Mutations in a helical minibinder against a YpoC-like domain-containing protein

The surface covered by the binder was mostly helical, with a neighbouring stretch of loop. It offered exposed tyrosine, methionine and leucine side chains among acidic, basic and polar ones. All structures and binding outcomes described here were predictions drawn from a modelled interface, not measurements.

Target sequence: MKEELIVLEASIDEAIKNRKMKQKENQQKIDRYYQLLIDILNEINEIDSTDRQLDYDKKPLNFNDRIEYFESHKYQYMGYEQIKTMMKEVLKLKAVHDLKKKK

Starting binder sequence: SAEEHRKAIAGMSKDEKLVYLHKATEKALSDLIENGKGLSYRTRDAIAARQFKMFKELMKEAAQ

Predicted complex (target, then binder):
């Protein structure tokens, strides 16, 4: 999972830098990145689903506004950078969750 | 404030404005996470929402 995130981020960053986000394969990388975010968010909230929920107990600050902004600017620099920032927050929440779960 | 950010970007190209505003958004959020730990989650969440509303307006202006 963490290795896949590193590879995806590098690939998406390159596609944005080189202005190749109109290519479907690059858009699919952002779609995959979004799904990884939701999978982790569901995991830390102990929800057995692949779908984004309307409400989460453990989530990034201002999550619903920021995710709507991402969806409105999907496949663009501004949208991707927002979801990348949310991923950093979610990974911190996951680290806390994983420590508590082993107790 | 919004006015300070408008002044900072006034001479920039559209692409430069959007990069600046994204970095400013990320910095404001990072500061809130790192330096706002004396505040409750609910308070930080409300501040984040207000800041993001401001940055969305600035990004909309910059895209025009």
């Amino acid at each position: 999972m963490k290795e896949e995130l590193i590879v995806l981020e590098a690939s998406i960053d390159e596609a944005i830098k080189n202005r190749k986000m109109k290519q479907k394969e690059n858009q699919q990388k952002i779609d995959r990145y979004y799904q990884l975010l939701i999978d982790i968010l569901n995991e830390i909230n102990e929800i057995d689903s692949t779908d984004r929920q309307l409400d989460y107990d453990k989530k990034p600050l201002n999550f619903n506004d920021r995710i709507e902004y991402f969806e409105s600017h999907k496949y663009q620099y501004m949208g991707y950078e927002q979801i990348k920032t949310m991923m950093k927050e979610v990974l911190k929440l996951k680290a806390v969750h994983d420590l508590k779960k082993k107790k | 404030s919004a006015e300070e950010h408008r002044k900072a970007i006034a001479g920039m190209s559209k692409d430069e404005k959007l990069v600046y505003l994204h970095k400013a958004t990320e910095k404001a959020l990072s500061d809130l996470i790192e330096n706002g730990k004396g505040l409750s989650y609910r308070t930080r969440d409300a501040i984040a929402a207000r800041q993001f509303k401001m940055f969305k307006e600035l990004m909309k202006e910059a895209a025009q």

The binder engaged the target through its second and third helices. Each round mutated the template, meaning the best design so far, and was compared with it.

Round 1 introduced V19->T/R44->N. In the second helix, binder V19 had rested against target Y77, and in the third, R44 had lain against L61 in the target's loop. The variant's predicted hold on the target was weaker, and the template was kept. T19 made no lasting contact, although N44 still reached L61. A hydroxyl in place of a methyl may have suited the ring of Y77 less well, but the two mutations were not separated.

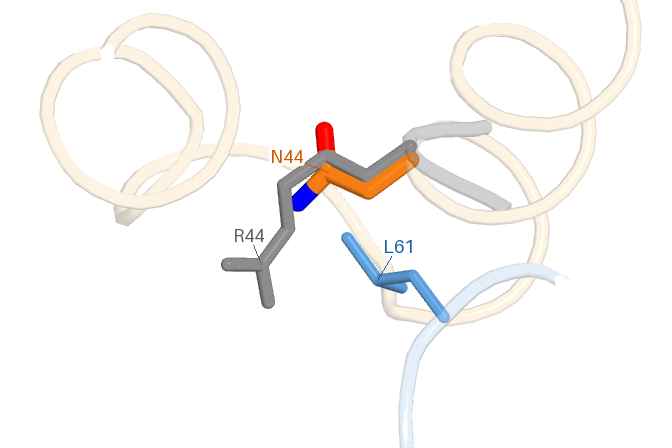
R44->N beside target L61, with the old side chain in gray, the new one in orange and target residues in blue. The close-ups each come from a single predicted structure, whose polar contacts are dashed; only those that persist from model to model count as bonds in the text.

Round 2 tested H22->F/T25->Y in the second helix. Binder H22 had contacted target Y77 and hydrogen-bonded to E81, while T25 had only grazed Q82. The pair was expected to raise affinity greatly and became the template. F22 lay against target M78, E81 and Q82, and Y25 both rested on Q82 and hydrogen-bonded to it and to R66. The larger rings probably filled space around Q82, outweighing the lost bond to E81 and looser contact between binder L18 and target M78.

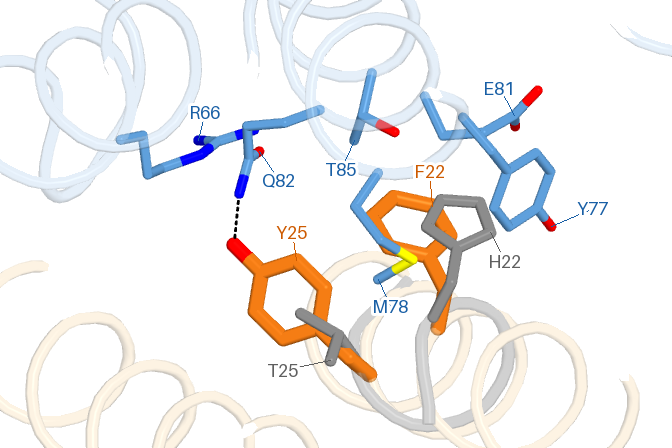
H22->F/T25->Y with target R66, Y77, M78, E81, Q82 and T85.

Round 3 combined D15->Q/V19->E/D45->M. Binder D15 had formed a salt bridge with target R19, V19 had touched Y77, and D45 had hydrogen-bonded to the backbone of N62. The computed call was far worse. Q15 only brushed Y77, E19 lay against it, and M45 met L61, which binder Y41 and R44 no longer engaged. Giving up the salt bridge and the backbone bond, while placing a charge against an aromatic ring, plausibly explained the decline.

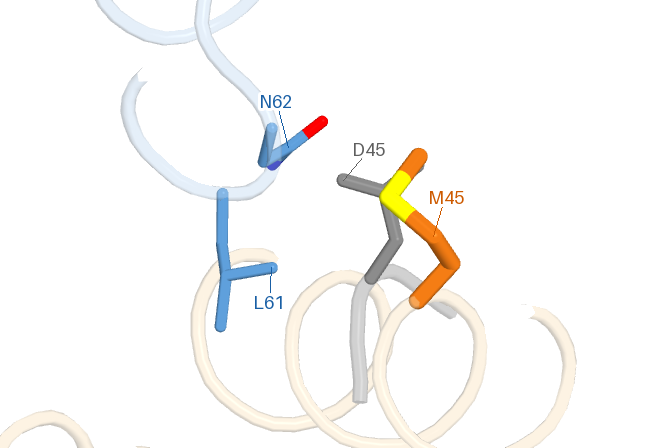
D45->M with target L61 and N62.

Round 4 made L18->M/Y41->H. Binder L18 had been in marginal contact with target Y77 and M78, and Y41 had rested on L61. Predicted affinity roughly matched that of the template, which was retained. M18 stayed as peripheral as the leucine, and H41 only skimmed L61, suggesting that close contact from position 41 was dispensable.

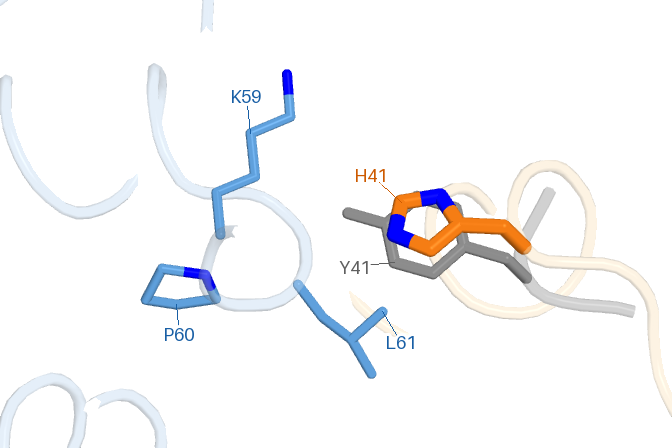
Y41->H with target K59, P60 and L61.

Round 5 tried Y25->A/I33->F/A49->S. Binder Y25 had linked target R66 and Q82, I33 had leaned on E89, and A49 had scarcely reached N62. The prediction amounted to a major setback. The binder could not be placed reliably on the target, so no new contacts could be assigned. Removal of the tyrosine's ring and hydroxyl was a likely cause, although the other mutations could have contributed.

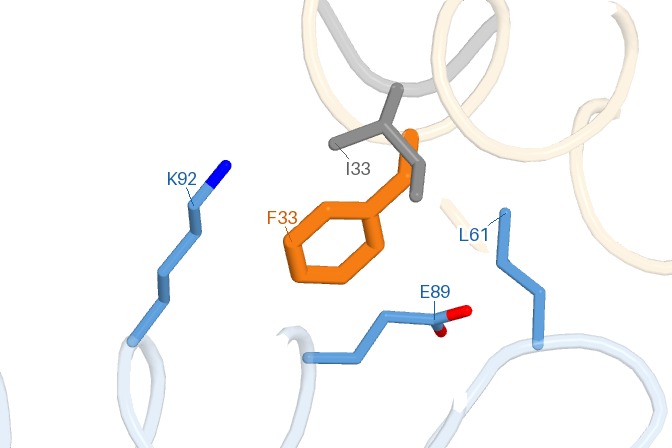
I33->F with target L61, E89 and K92.

Round 6 paired D15->Q/A49->L, replacing the binder's salt-bridge partner for target R19 and the small third-helix residue near N62. For this variant, modelled affinity declined sharply. L49 gained contact with N62, but Q15 only grazed Y77, and the salt bridge from binder K56 to target D65 disappeared. Round 3 had lost both of these charge pairs too, so they may have mattered in this template.

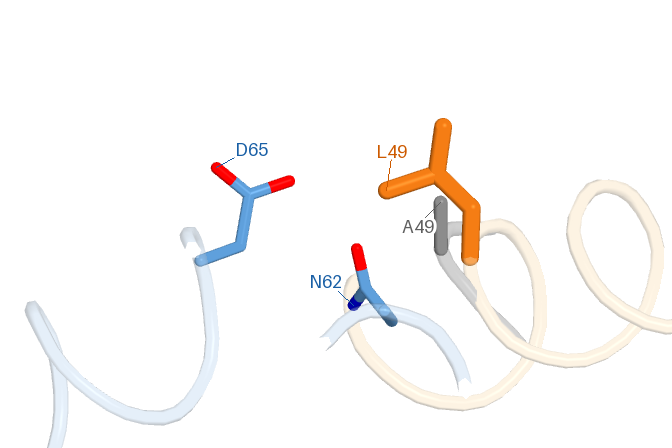
A49->L with target N62 and D65.

Round 7 introduced L18->F/L29->Q in the second helix. Binder L18 had lightly touched target Y77 and M78, and L29 had sat loosely among L61, R66, T85 and E89. The predicted hold on the target was weaker. F18 settled on Y77 while binder V19 lost it, the K56 bridge to target D65 broke, and Q29 remained loosely placed. The ring may merely have displaced an existing contact, and the amide found no hydrogen bond to repay its polarity.

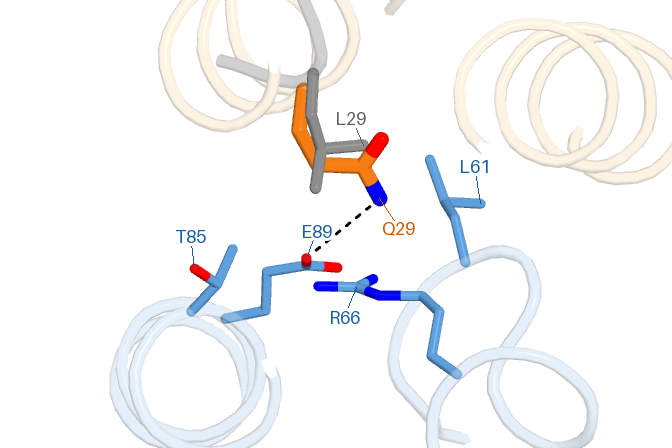
L29->Q with target L61, R66, T85 and E89.

Round 8 examined I33->R/F52->W. Binder I33 had contacted target E89, and F52, in the third helix, had lain across D65, R66 and Y69. These mutations were expected to lower affinity. R33 formed a salt bridge with E89 but approached the similarly charged R66. W52 kept D65 and Y69 but lost R66, and binder Y25 shifted its hydrogen bond from R66 to N62. Repulsion and rearrangement around R66 may have outweighed the new charge pair.

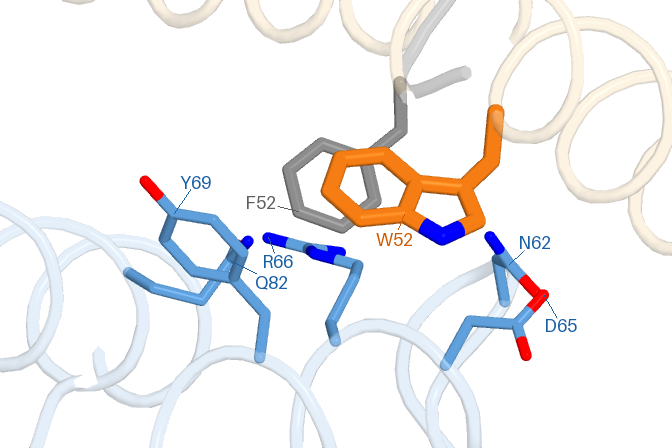
F52->W with target N62, D65, R66, Y69 and Q82.

Round 9 tested Y25->V/E26->N/R44->H. Binder Y25 had hydrogen-bonded to target R66 and Q82, E26 had paired with K88, and R44 had touched L61. The computed call was far worse, and no trustworthy bound arrangement emerged. As in round 5, this coincided with shrinking Y25, consistent with an anchoring role for the tyrosine, though a salt bridge was also removed here.

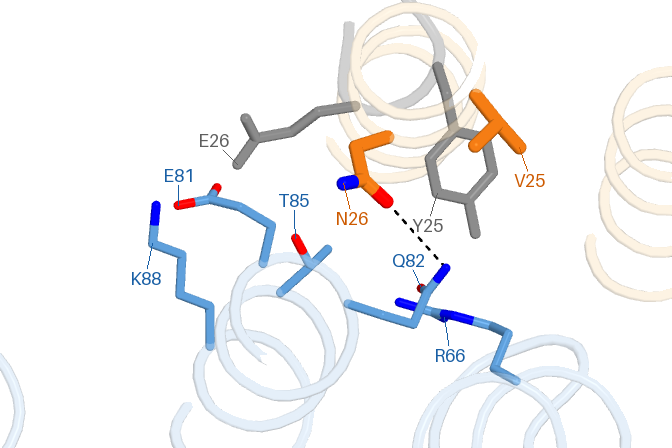
Y25->V/E26->N with target R66, E81, Q82, T85 and K88.

Round 10 combined L18->A/A48->G/K56->R. Binder L18 had bordered target Y77 and M78, A48 had rested on L61, and K56 had touched Y69 while pairing with D65. Predicted affinity fell far below that of the template. A18 and G48 made only glancing contacts, R56 kept Y69 without the salt bridge, and binder D15 lost target R19. Trimming nonpolar side chains probably cost packing, and glycine may have destabilized the third helix.

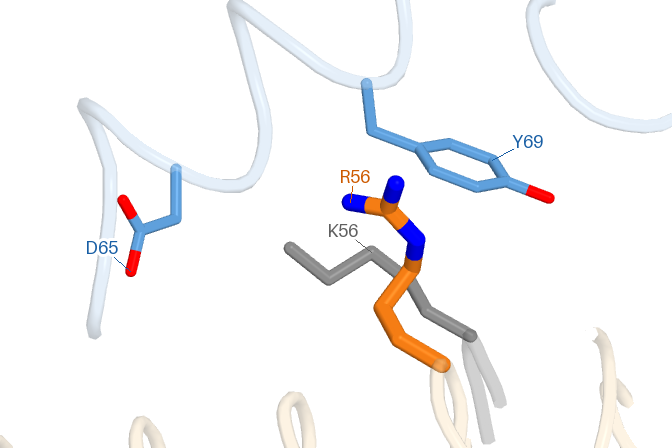
K56->R with target D65 and Y69.

Round 11 made A24->Q/M59->W. Binder A24 had no persistent contact with the target, whereas M59, near the end of the third helix, had touched target M78. The prediction was an improvement, and this variant became the template. Q24 remained out of contact, but W59 covered both Y69 and M78, and binder L18 regained M78, although K56 lost its bridge to D65. The broad indole ring seemed the likelier contributor, since it suited this aromatic and nonpolar patch.

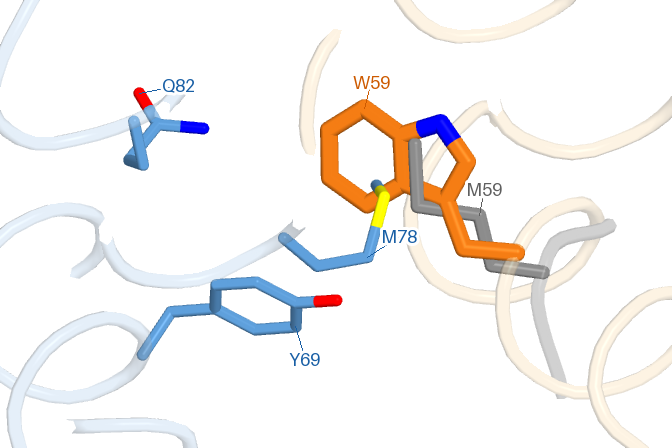
M59->W with target Y69, M78 and Q82.

Round 12 tried L29->E/R44->I. Binder L29 had lightly touched target L61, R66 and E89, and R44 had lain against L61. For this variant, modelled affinity dropped steeply. I44 kept L61, and E29 paired with R66 but sat close to the acidic E89. Nearby, binder L32 lost L61, I33 moved from E89 to L61, and E34 lost a salt bridge with K92. As in round 7, a polar residue at position 29 appeared to fit poorly, here with added repulsion.

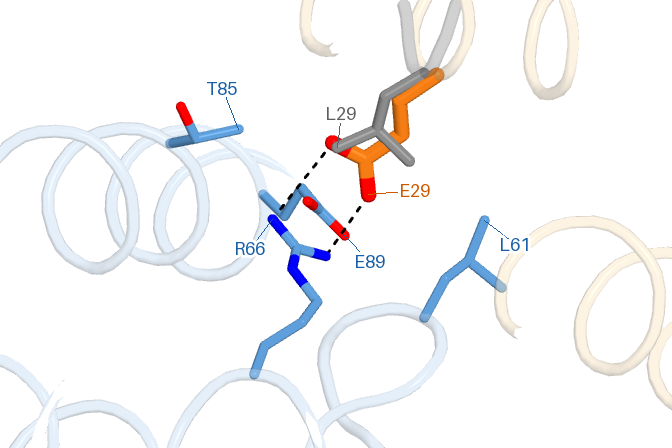
L29->E with target L61, R66, T85 and E89.

Round 13 introduced L18->V/L32->R, where binder L18 had contacted target M78 and L32 had contacted L61. The variant's predicted hold was weaker. V18 touched both Y77 and M78, and R32 still reached L61, so lost contacts did not explain the result. A charged group beside the target's leucine, or valine's lower helix propensity, may have been responsible.

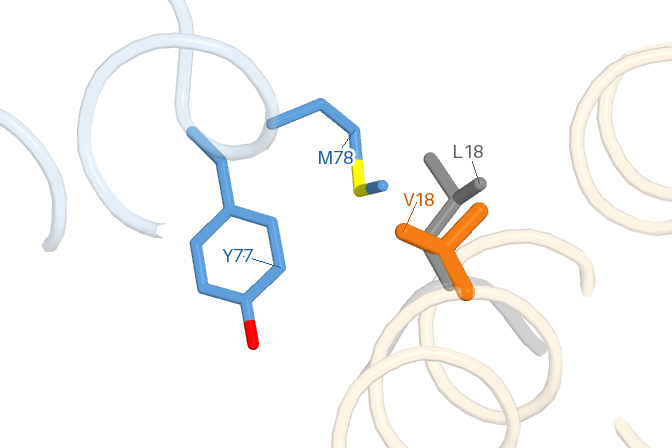
L18->V with target Y77 and M78.

Round 14 tested L18->V/K56->F, replacing binder residues that had rested on target M78 and Y69, respectively. The pair was expected to lower affinity. V18 again met Y77 and M78, and F56 retained Y69, but binder D15 lost target R19 and E26 came near the like-charged E81. Valine was common to this round and round 13, making it a suspect, though it was never tested alone.

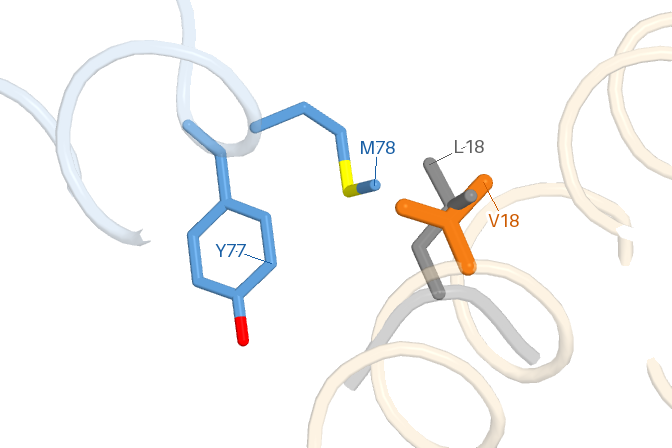
L18->V with target Y77 and M78.

Round 15 combined F22->Y/A48->E/K56->R. Binder F22 had lain against target M78, E81, Q82 and T85, A48 against L61, and K56 against Y69. The computed call was better, and the variant became the template. Y22 hydrogen-bonded to T85 and to the backbone of E81 and Q82, while binder E26 also bonded to T85. E48 contacted L61 and N62 and formed a salt bridge with R66, and R56 stayed on Y69. The added polar bonds probably accounted for the gain, without any one mutation being isolated.

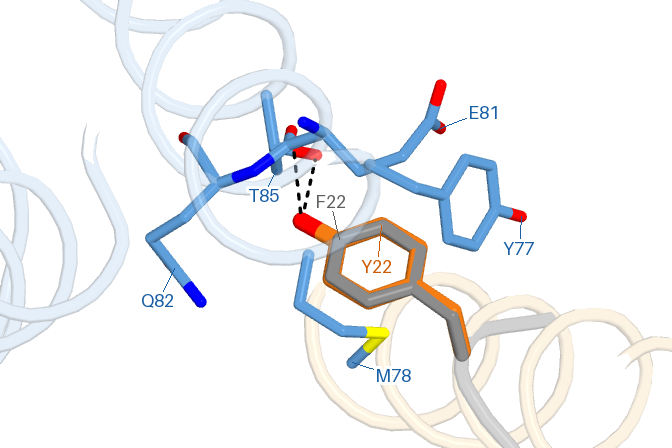
F22->Y with target Y77, M78, E81, Q82 and T85.

Round 16 made R44->E/R56->K, where the binder's arginines had touched target L61 and Y69, respectively. Predicted affinity decreased greatly relative to the template. Both replacements kept those contacts, but binder V19 lost Y77, and Y22 lost its bonds to T85 and the E81 backbone. The local contacts did not explain these distant changes. Because earlier templates had tolerated K56, losing R44 seemed the likelier cause, perhaps aggravated by placing another acid near binder D45 and E48.

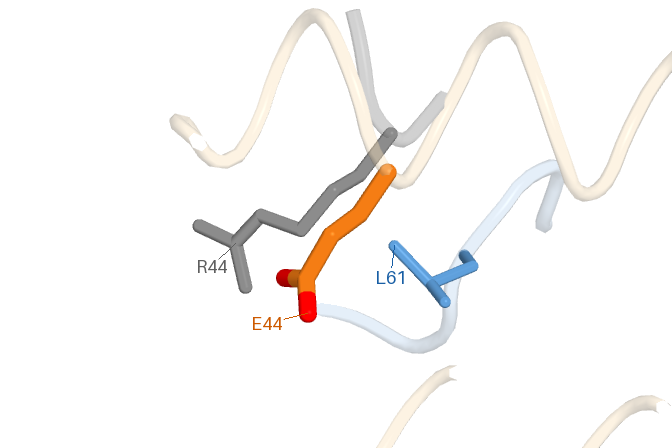
R44->E beside target L61.

The best design overall came from round 15 and carried H22->Y/A24->Q/T25->Y/A48->E/K56->R/M59->W. It was predicted to bind far better than the starting design, with a confidently modelled interface.

Final binder sequence: SAEEHRKAIAGMSKDEKLVYLYKQYEKALSDLIENGKGLSYRTRDAIEARQFKMFRELWKEAAQ

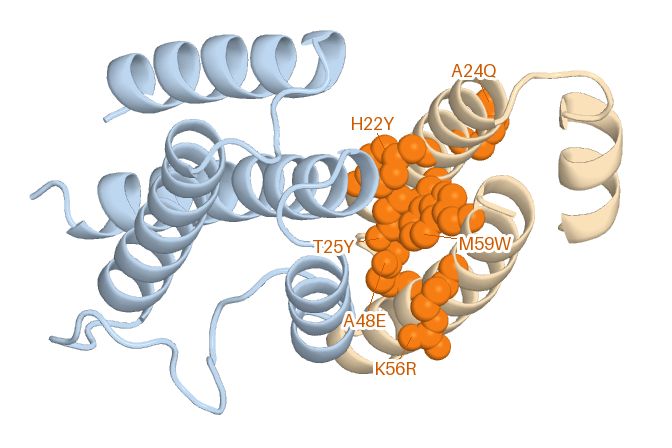
The final complex, with the target in pale blue, the binder in pale orange and side chains that differ from the start as orange spheres.

Taken together, the predictions favored aromatic side chains at the core of the interface. Tyrosines at binder positions 22 and 25 supplied both packing and hydrogen bonds around target R66, E81, Q82 and T85, while F52 and W59 covered Y69 and its surroundings, including M78. Nonpolar L18, V19 and L32 suited target M78, Y77 and L61, respectively. Acidic residues were favored where they faced a basic partner, with binder E26 at K88, E34 at K92 and E48 at R66, and D45 held the N62 backbone.

Although mutations were always tested in groups, the predictions argued against shrinking Y25, replacing R44 or D15, shortening L18 and putting glycine at position 48. They also disfavored polar or charged residues at positions 19, 29, 32 and 33, especially between target R66 and E89, where a charge that attracted one risked repelling the other.